Engineer: A tyrosine on one helix of the target, a nucleoside-diphosphate-sugar pyrophosphorylase from Nitrososphaerota, meets both the framework and CDR3 of our nanobody.

The target is: MEAVILAGGRGTRLRPITDYVPKPLVPVNNRPILEWQIGHLVRHDITKVVVCAGYMSEQITGFLEAADGLGADVQVSIEDEPLGTGGALRNAAKMLSGESFYVLNGDVITDMDLARLDKAETVAAIPLRTRFGVMSLDGSKVDEFREKGELSGVFMNAGVYRLSRGALDDMPERGDMERTVLPRYAKQGRLNNVRFDGALWHSIDSFKDLEECARAVAK

The starting binder is: QVQLQESGGGTVQPGGSLKLSCSAAPEPGYRIFAMGWFRQAPGQEREFVAGILRYKGITYYADSVKGRFTISRDNAMNAVYLQMNSVKAEDTAVYYCAALALRKLSGTVELTFYWGQGTQVTVSS

The two are predicted to dock like this:
């Protein structure tokens, strides 16, 4: 079984650290985001990994060499220009040999049980989280006021997928799959979900996200 | 742990040159992955200047210093140098050596930032 990590982002909200290292190498509790992700894949017996990289890709290559691949056979698919998530997958397709594989957003740290994604064209779903206060309204009155939380019955894309080779063939040369292929597959009834309630899940985009993730993975 | 020692700071005239040095002393089990320089002017946030990887000696520069500063290394000494040419008043800052050190542990790999104490560079006529 193979996996792809979509790690092409520049990480501008993590400056000045990302002026020095690419986002996949930013540490959470001294362990790079990429190390957390590959460790999770290896625990699921996923030992062939393609990392899609652009910004400072030589650092990623150098790190993987120094770390002996983190217990996996890791290849780097280098993007000479921004391709988007769909373009990155299409560009990486030649490095993949299986009929289906896992795909992870490069900024996600999670303990999700990947075995639950047991068929292709599946996206992991978690309850929607908001950074803002949540209110229930009754006419002109506020019925309930709650600071930050998860919204029951509304789900967000967790950035963890199982996709087929056929889906790779449908990816644009440039563009995000979230704006092209995935909406189309959903309209066609071809996109499945698996819900993960209570799983550890963090999308690292800011120093606040780093702090929250660091606390969560410590206990 | 990795100890970092900077040297070479001082006063230089606009358009002049100055060379900063930094040596790293990693404890056993730590391997230097990258070294580089950051700087901080009074009232400003610390900003990246230049970095160099142990891997193939790949270098990176902030846009504000490209073409004027050159980073280099001495692998035998775990040392890094910043050659500052054509300096400007805006280059006045405390310059901090930084290192990323890698340590392999059972089942995990750590990357940790280490910082030097800083060395003052002042550009004045």
């Amino acid at each position: 079984m193979e996996a792809v990590i979509l790690a092409g982002g520049r990480g501008t909200r993590l400056r000045p650290i990302t002026d020095y290292v690419p986002k996949p190498l930013v540490p959470v509790n001294n362990r790079p985001i990429l190390e957390w992700q590959i460790g999770h894949l290896v625990r699921h017996d996923i030992t062939k990994v393609v990392v899609c990289a652009g910004y400072m890709s030589e650092q990623i290559t150098g790190f993987l060499e120094a770390a002996d691949g983190l217990g996996a056979d890791v290849q780097v698919s280098i993007e000479d220009e921004p391709l988007g998530t769909g373009g990155a997958l299409r560009n990486a397709a030649k490095m993949l040999s299986g009929e289906s594989f896992y795909v992870l957003n490069g900024d996600v740290i999670t303990d999700m049980d990947l075995a639950r994604l047991d068929k292709a064209e599946t996206v992991a779903a978690i309850p929607l989280r908001t950074r803002f206060g949540v209110m229930s309204l009754d006419g002109s009155k506020v019925d309930e006021f709650r600071e930050k939380g998860e919204l029951s019955g509304v789900f967000m894309n967790a950035g963890v997928y199982r996709l087929s080779r056929g889906a790779l063939d449908d990816m644009p040369e440039r563009g995000d799959m979230e704006r092209t292929v995935l909406p189309r597959y959903a309209k066609q009834g071809r996109l499945n979900n698996v819900r993960f309630d209570g799983a550890l899940w963090h999308s690292i985009d800011s120093f606040k996200d780093l702090e929250e993730c660091a606390r969560a993975v410590a206990k | 742990q990795v100890q970092l020692q900077e040297s070479g700071g001082g006063t230089v005239q606009p358009g002049g040159s100055l060379k900063l040095s930094c040596s790293a002393a990693p404890e056993p089990g730590y391997r230097i992955f990258a070294m580089g320089w950051f700087r901080q002017a009074p009232g400003q946030e610390r900003e990246f200047v230049a970095g160099i990887l142990r891997y193939k000696g790949i270098t990176y520069y902030a846009d504000s210093v490209k073409g004027r500063f050159t980073i280099s290394r001495d692998n035998a000494m775990n040392a890094v140098y910043l050659q500052m040419n054509s300096v400007k008043a805006e280059d006045t800052a405390v310059y901090y050596c930084a290192a990323l050190a890698l340590r392999k542990l059972s089942g995990t790999v750590e990357l940790t930032f280490y910082w030097g104490q800083g060395t003052q560079v002042t550009v004045s006529s």

Analyst: That is target Y20. All structures and binding outcomes here are computed rather than measured. Each candidate is built on, and compared with, the best design so far, the template.

Engineer: Binder Y60 in CDR2 rests on target M56 and Q59, and T108 in CDR3 on target R31. Does the Y60V, T108Q candidate still hold on as well?

Analyst: No, it is predicted to hold far less well, and no reliable pose emerges. Losing the ring may matter, but the substitutions cannot be separated. Both are dropped.

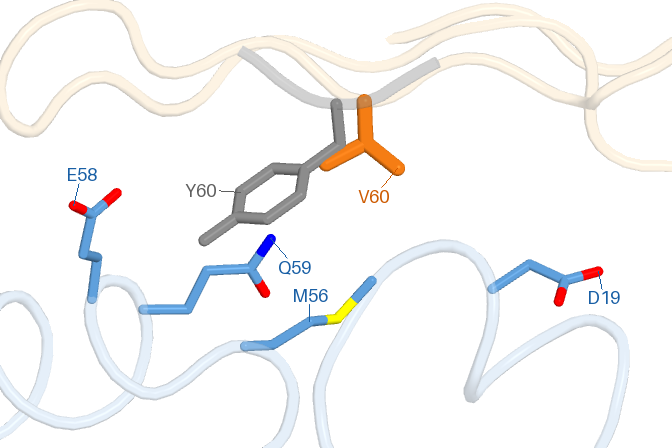
Y60V near target M56 and Q59, with the old side chain gray, the new one orange and target residues blue. In every panel, a dashed line is a polar contact in that particular model; the discussion ignores those that don't recur across predictions.

Engineer: Binder L111 in CDR3 touches target P32 and F63 and pairs backbones with N30. With L111N plus Y60N, does the binder become less sticky?

Analyst: Yes, far less sticky in the prediction, again without a dependable pose. Small polar amides probably replace these hydrophobic surfaces poorly. The template stays.

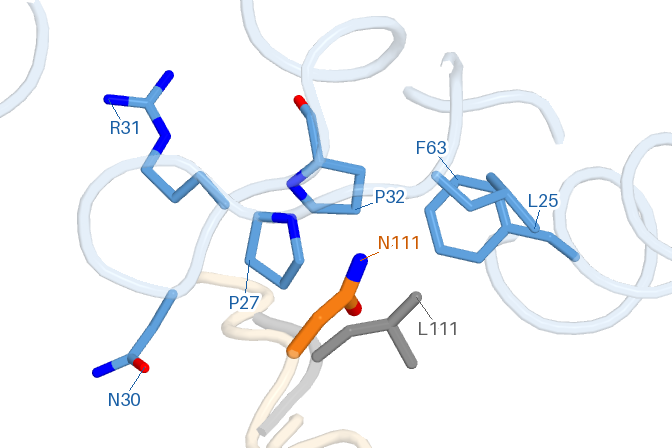
L111N laid onto the earlier pose, near target N30, P32 and F63.

Engineer: Binder I58 in CDR2 lies against target E58, and A99 in CDR3 grazes target Y20. Good or bad for binding: I58D with A99G?

Analyst: Bad, as modelled, so neither stays. D58 puts a negative charge beside target E58, suggesting repulsion, and binder Y55 leaves target T61 and G62. G99 still grazes Y20, though it could also loosen the loop.

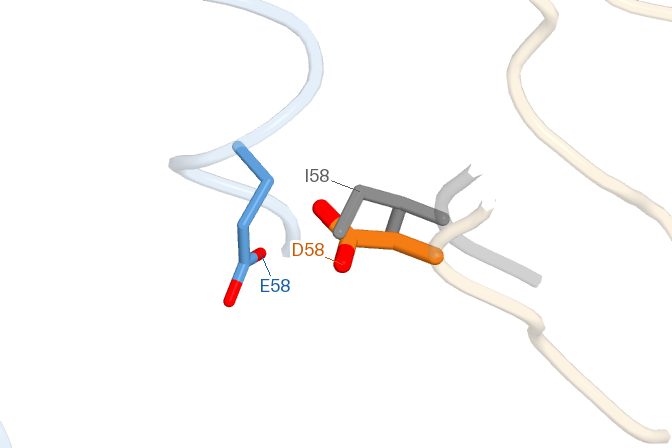
I58D beside target E58.

Engineer: Binder M35 in CDR1 only brushes target Y20. Were the binder to carry M35V, how would it fare?

Analyst: It is predicted to do better, and becomes the template. V35 has no lasting target contact. Binder R31 and L102 gain target A66 and A67 respectively, while some contacts with target D19 and Y20 disappear. The benefit is presumably indirect.

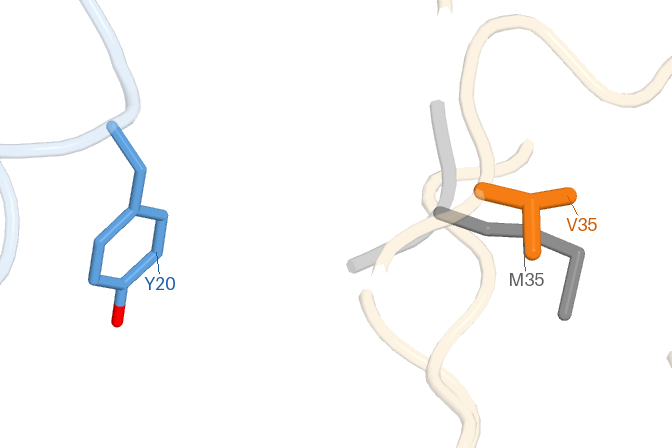
M35V near target Y20.

Engineer: Binder Y55 in CDR2 now lies along target E58, T61, G62 and E65. Does the Y55V candidate hold on as well as before?

Analyst: No, its computed hold is far weaker, and Y55 stays. V55 makes no steady contact, and binder L102 loses target A67, though F48 regains target D19. Valine may be too short for this helix face, or its branching may disturb the loop.

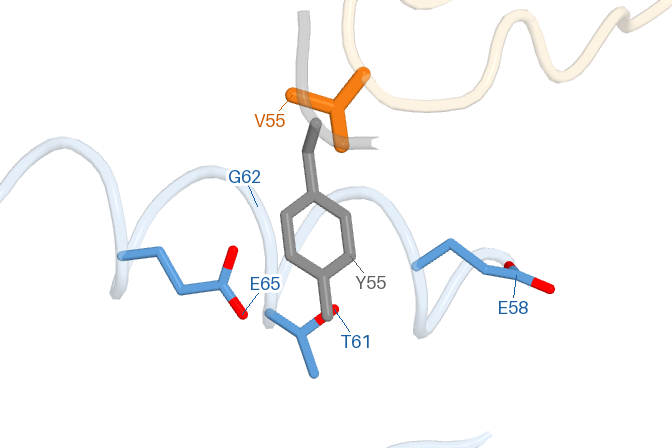
Y55V near target E58, T61, G62 and E65.

Engineer: Binder F33 in CDR1 sits among target L25, Q59, G62 and F63, while L102 in CDR3 covers target F63, A66 and A67. Do F33Y and L102I make the binder less sticky?

Analyst: Yes, it is expected to be far less sticky, so both are discarded. Each keeps only F63, and binder K104 loses target A67. An added hydroxyl or a shifted branch could spoil a close fit, and either may be responsible.

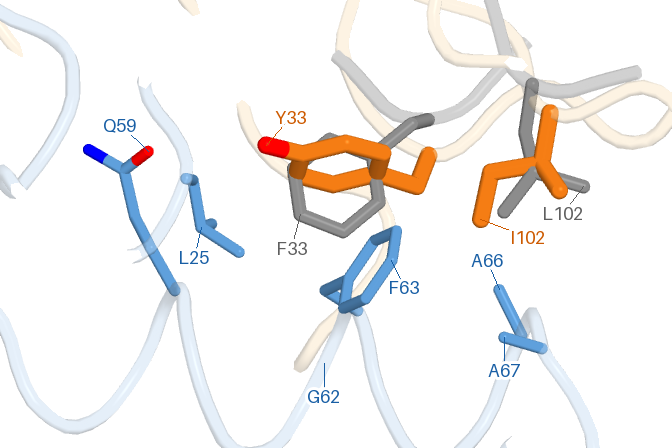
F33Y and L102I with target L25, Q59, G62, F63, A66 and A67.

Engineer: Back to binder L111, against target P32 and F63. Good or bad for binding: L111R alone?

Analyst: Very bad by prediction, with no trustworthy pose, and leucine stays. Together with the asparagine candidate, this suggests that the nonpolar patch accepts polar or charged groups poorly.

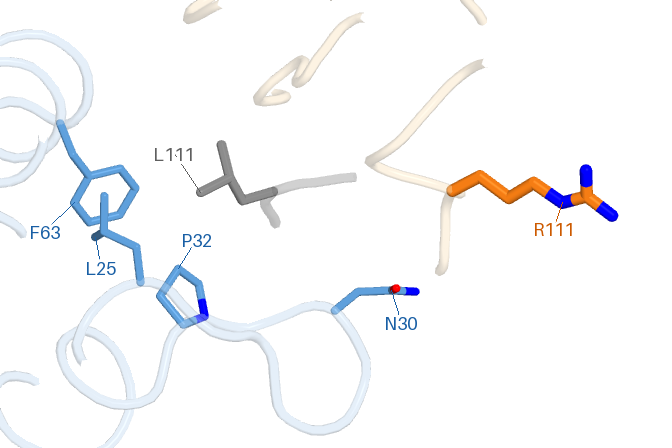
L111R laid onto the earlier pose, near target L25, N30, P32 and F63.

Engineer: Binder A34 in CDR1 has no steady target contact. How would a candidate carrying A34N fare?

Analyst: Likely better, the predictions say, and it becomes the template. N34 packs against target Y20 and hydrogen bonds to both Y20 and Q59. Binder L100 adds a backbone bond to Y20, and framework F38 and F48 gain target P16 and D19, although binder R31 and L102 lose packing around target A66. The amide plausibly helps by bridging polar groups that alanine cannot engage.

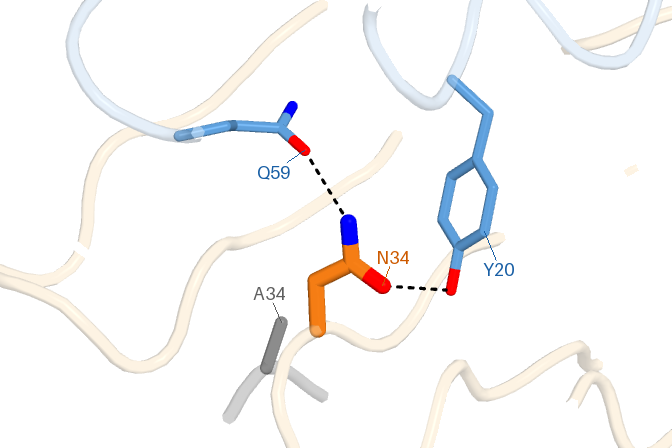
A34N with target Y20 and Q59.

Engineer: Binder R31 now just skims target A66, and Y60 still rests on target M56 and Q59. Does the R31H, Y60F candidate hold on as well?

Analyst: Yes, about as well in the model, so the template stands. H31 has no stable contact, and F60 keeps M56 while trading Q59 for target Y20. The hydroxyl at position 60 looks dispensable when the ring remains.

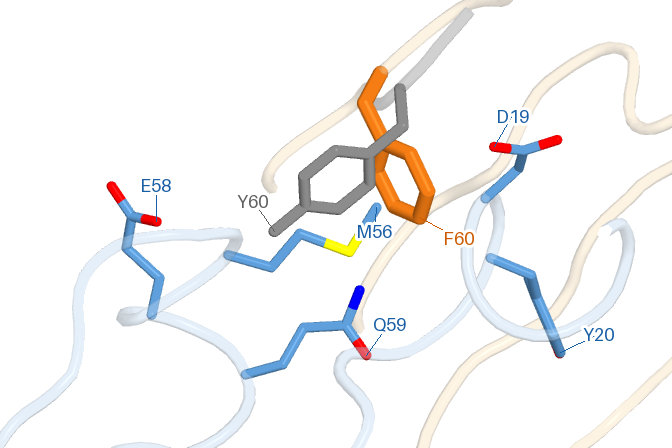
Y60F near target Y20, M56 and Q59.

Engineer: Binder T112 in CDR3 hydrogen bonds to target N30. With T112N, and Y60Q replacing the ring over target M56, is the binder less sticky?

Analyst: Yes, it is computed to be less sticky, and neither is kept. N112 retains the bond and adds packing on N30. Q60 hydrogen bonds to target Q59 but loses M56, so the likelier cost is the missing aromatic contact with methionine.

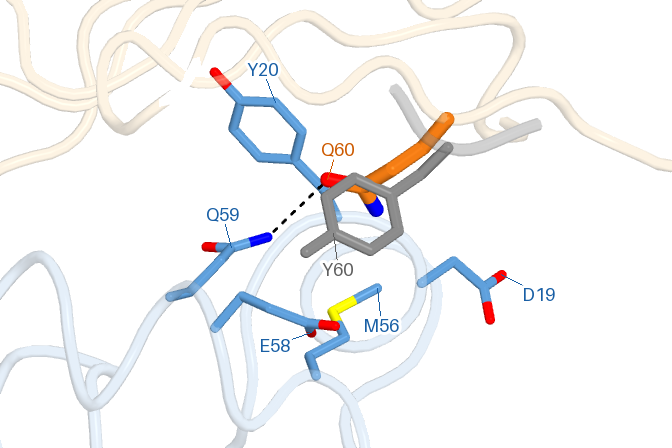
Y60Q near target Y20, M56 and Q59.

Engineer: Binder G36 in CDR1 hardly reaches target Y20, and E110 in CDR3 leans on target N30. Good or bad: G36A with E110H?

Analyst: Neither, as predicted, and the template is unchanged. A36 packs against Y20 and H110 keeps N30, but binder N34 and L100 lose their backbone bonds to Y20. Gains and losses may cancel.

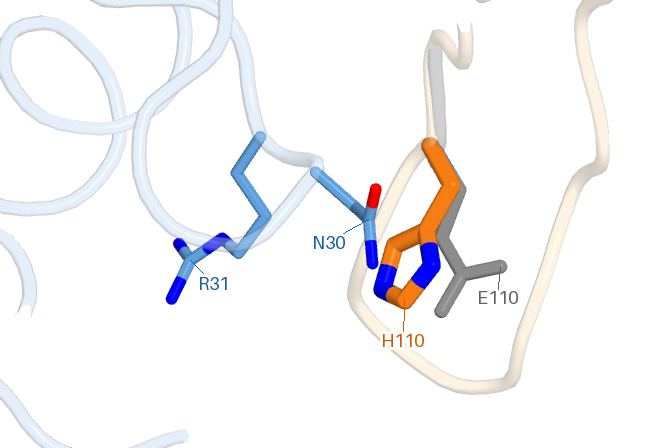
E110H beside target N30 and R31.

Engineer: In this template, binder V35 grazes target Y20 and Y55 rests only on target G62. Were it to carry V35I and Y55H, how would it fare?

Analyst: On par, by prediction, so neither is adopted. I35 makes a backbone bond to Y20, while H55 has no steady contact. Lost contact alone therefore may not explain Y55V. Perhaps a ring suits the loop, I35 compensates, or this template depends less on Y55.

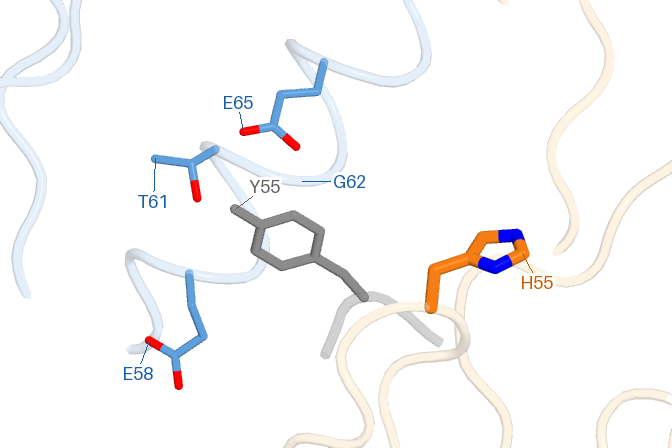
Y55H near target E58, T61, G62 and E65.

Engineer: Binder K104 in CDR3 forms a salt bridge with target D68, and T108 touches target R31. Does the K104R, T108L candidate still hold on as well?

Analyst: Yes, its modelled hold is about equal, and the template stays. R104 keeps the bridge and adds hydrogen bonds to the target backbone at A66 and A67, while L108 only brushes target R31 and E35. The looser packing may offset the added bonds.

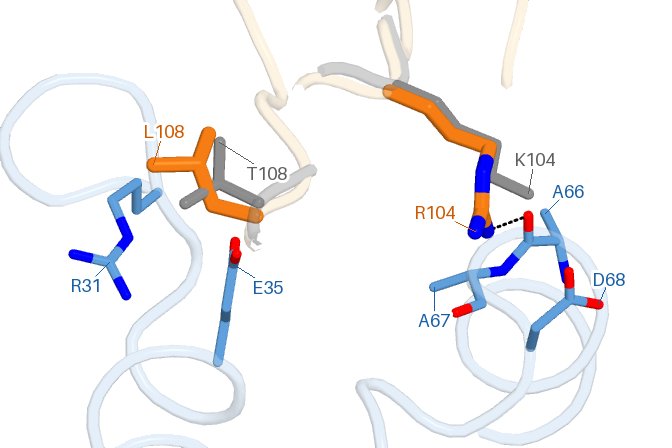
K104R and T108L with target R31, E35, A66, A67 and D68.

Engineer: Binder T108 and E110 lie against target R31 and N30 respectively. With T108I and E110Y, does the binder become less sticky?

Analyst: No, it is predicted to become stickier, and this is the new template. I108 keeps R31, Y110 spans N30 and R31, and binder L102 regains target A66, while F33 loses target G62. Aromatic rings pack well on amide and arginine side chains, which may explain it, though neither substitution is isolated.

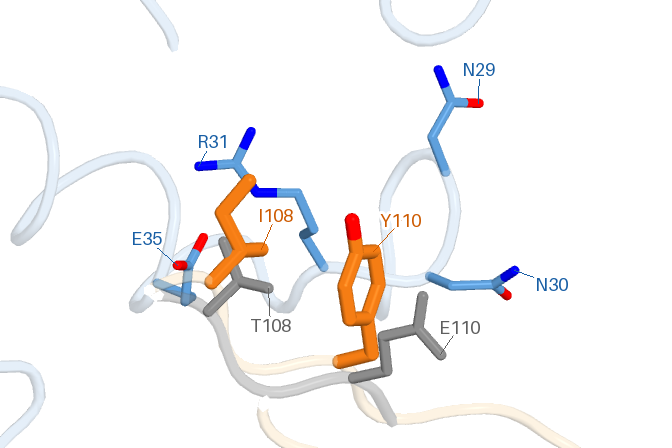
E110Y and T108I with target N29, N30, R31 and E35.

Engineer: Binder V109 in CDR3 nestles against target F63, A67 and L70, with a backbone bond to E35. Good or bad for binding: V109R?

Analyst: Neither, as computed, so valine stays. R109 keeps that bond, adds a salt bridge to E35 and bonds to the target backbone at L64 and A67. It loses L70, and binder A98 loses its bond to target Y20. The cost of stripping water from arginine may absorb the gains.

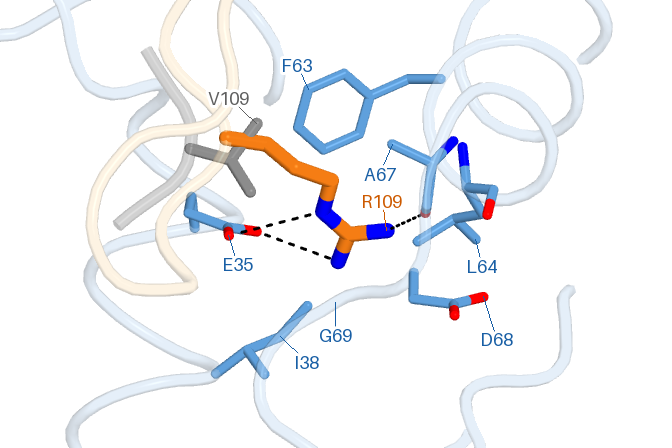
V109R among target E35, F63, L64, A67 and G69.

Engineer: Binder L53 in CDR2 touches target Q59. Were the binder to carry L53K, how would it fare?

Analyst: Likely worse, according to the prediction, and it is set aside. K53 still touches Q59, but binder F33 loses that residue, N34 loses a hydrogen bond to target Y20, and Y55 loses target T61. Despite gains elsewhere, the charge seems to unsettle its neighbours.

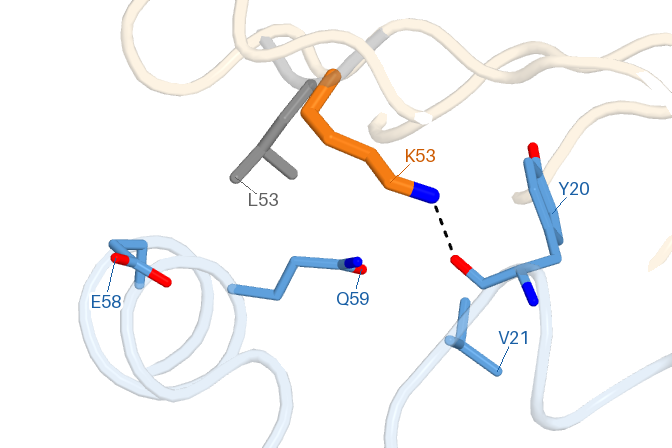
L53K near target Y20, V21, E58 and Q59.

Engineer: Which design comes out best overall?

Analyst: The one carrying A34N, M35V, T108I and E110Y, predicted to bind far better than the start, with a confidently modelled interface.

Its sequence is: QVQLQESGGGTVQPGGSLKLSCSAAPEPGYRIFNVGWFRQAPGQEREFVAGILRYKGITYYADSVKGRFTISRDNAMNAVYLQMNSVKAEDTAVYYCAALALRKLSGIVYLTFYWGQGTQVTVSS

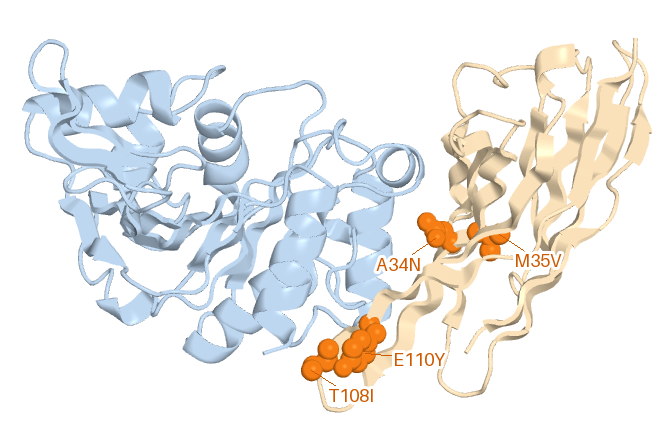
The final complex, with the target pale blue, the binder pale orange and side chains that differ from the start as orange spheres.

Engineer: What does this target want from a binder?

Analyst: The predictions favor surrounding target Y20 with binder F38, F48, L100 and F113, with an asparagine at 34 linking it to target Q59 and valine rather than methionine at 35. Around target F63 they favor closely fitting nonpolar side chains, namely binder F33, L102 and L111. They also favor a ring at 60 over target M56, probably a ring at 55, and I108 together with Y110 against target N30 and R31.

They disfavor a positive charge at binder 53 or 111 and valine at 55. Less certainly, because these come in pairs, they disfavor an acid at 58, losing the ring at 60, and reshaping 33 and 102. Extra polar bonds from arginine at 104 or 109 bring no clear predicted gain in these candidates.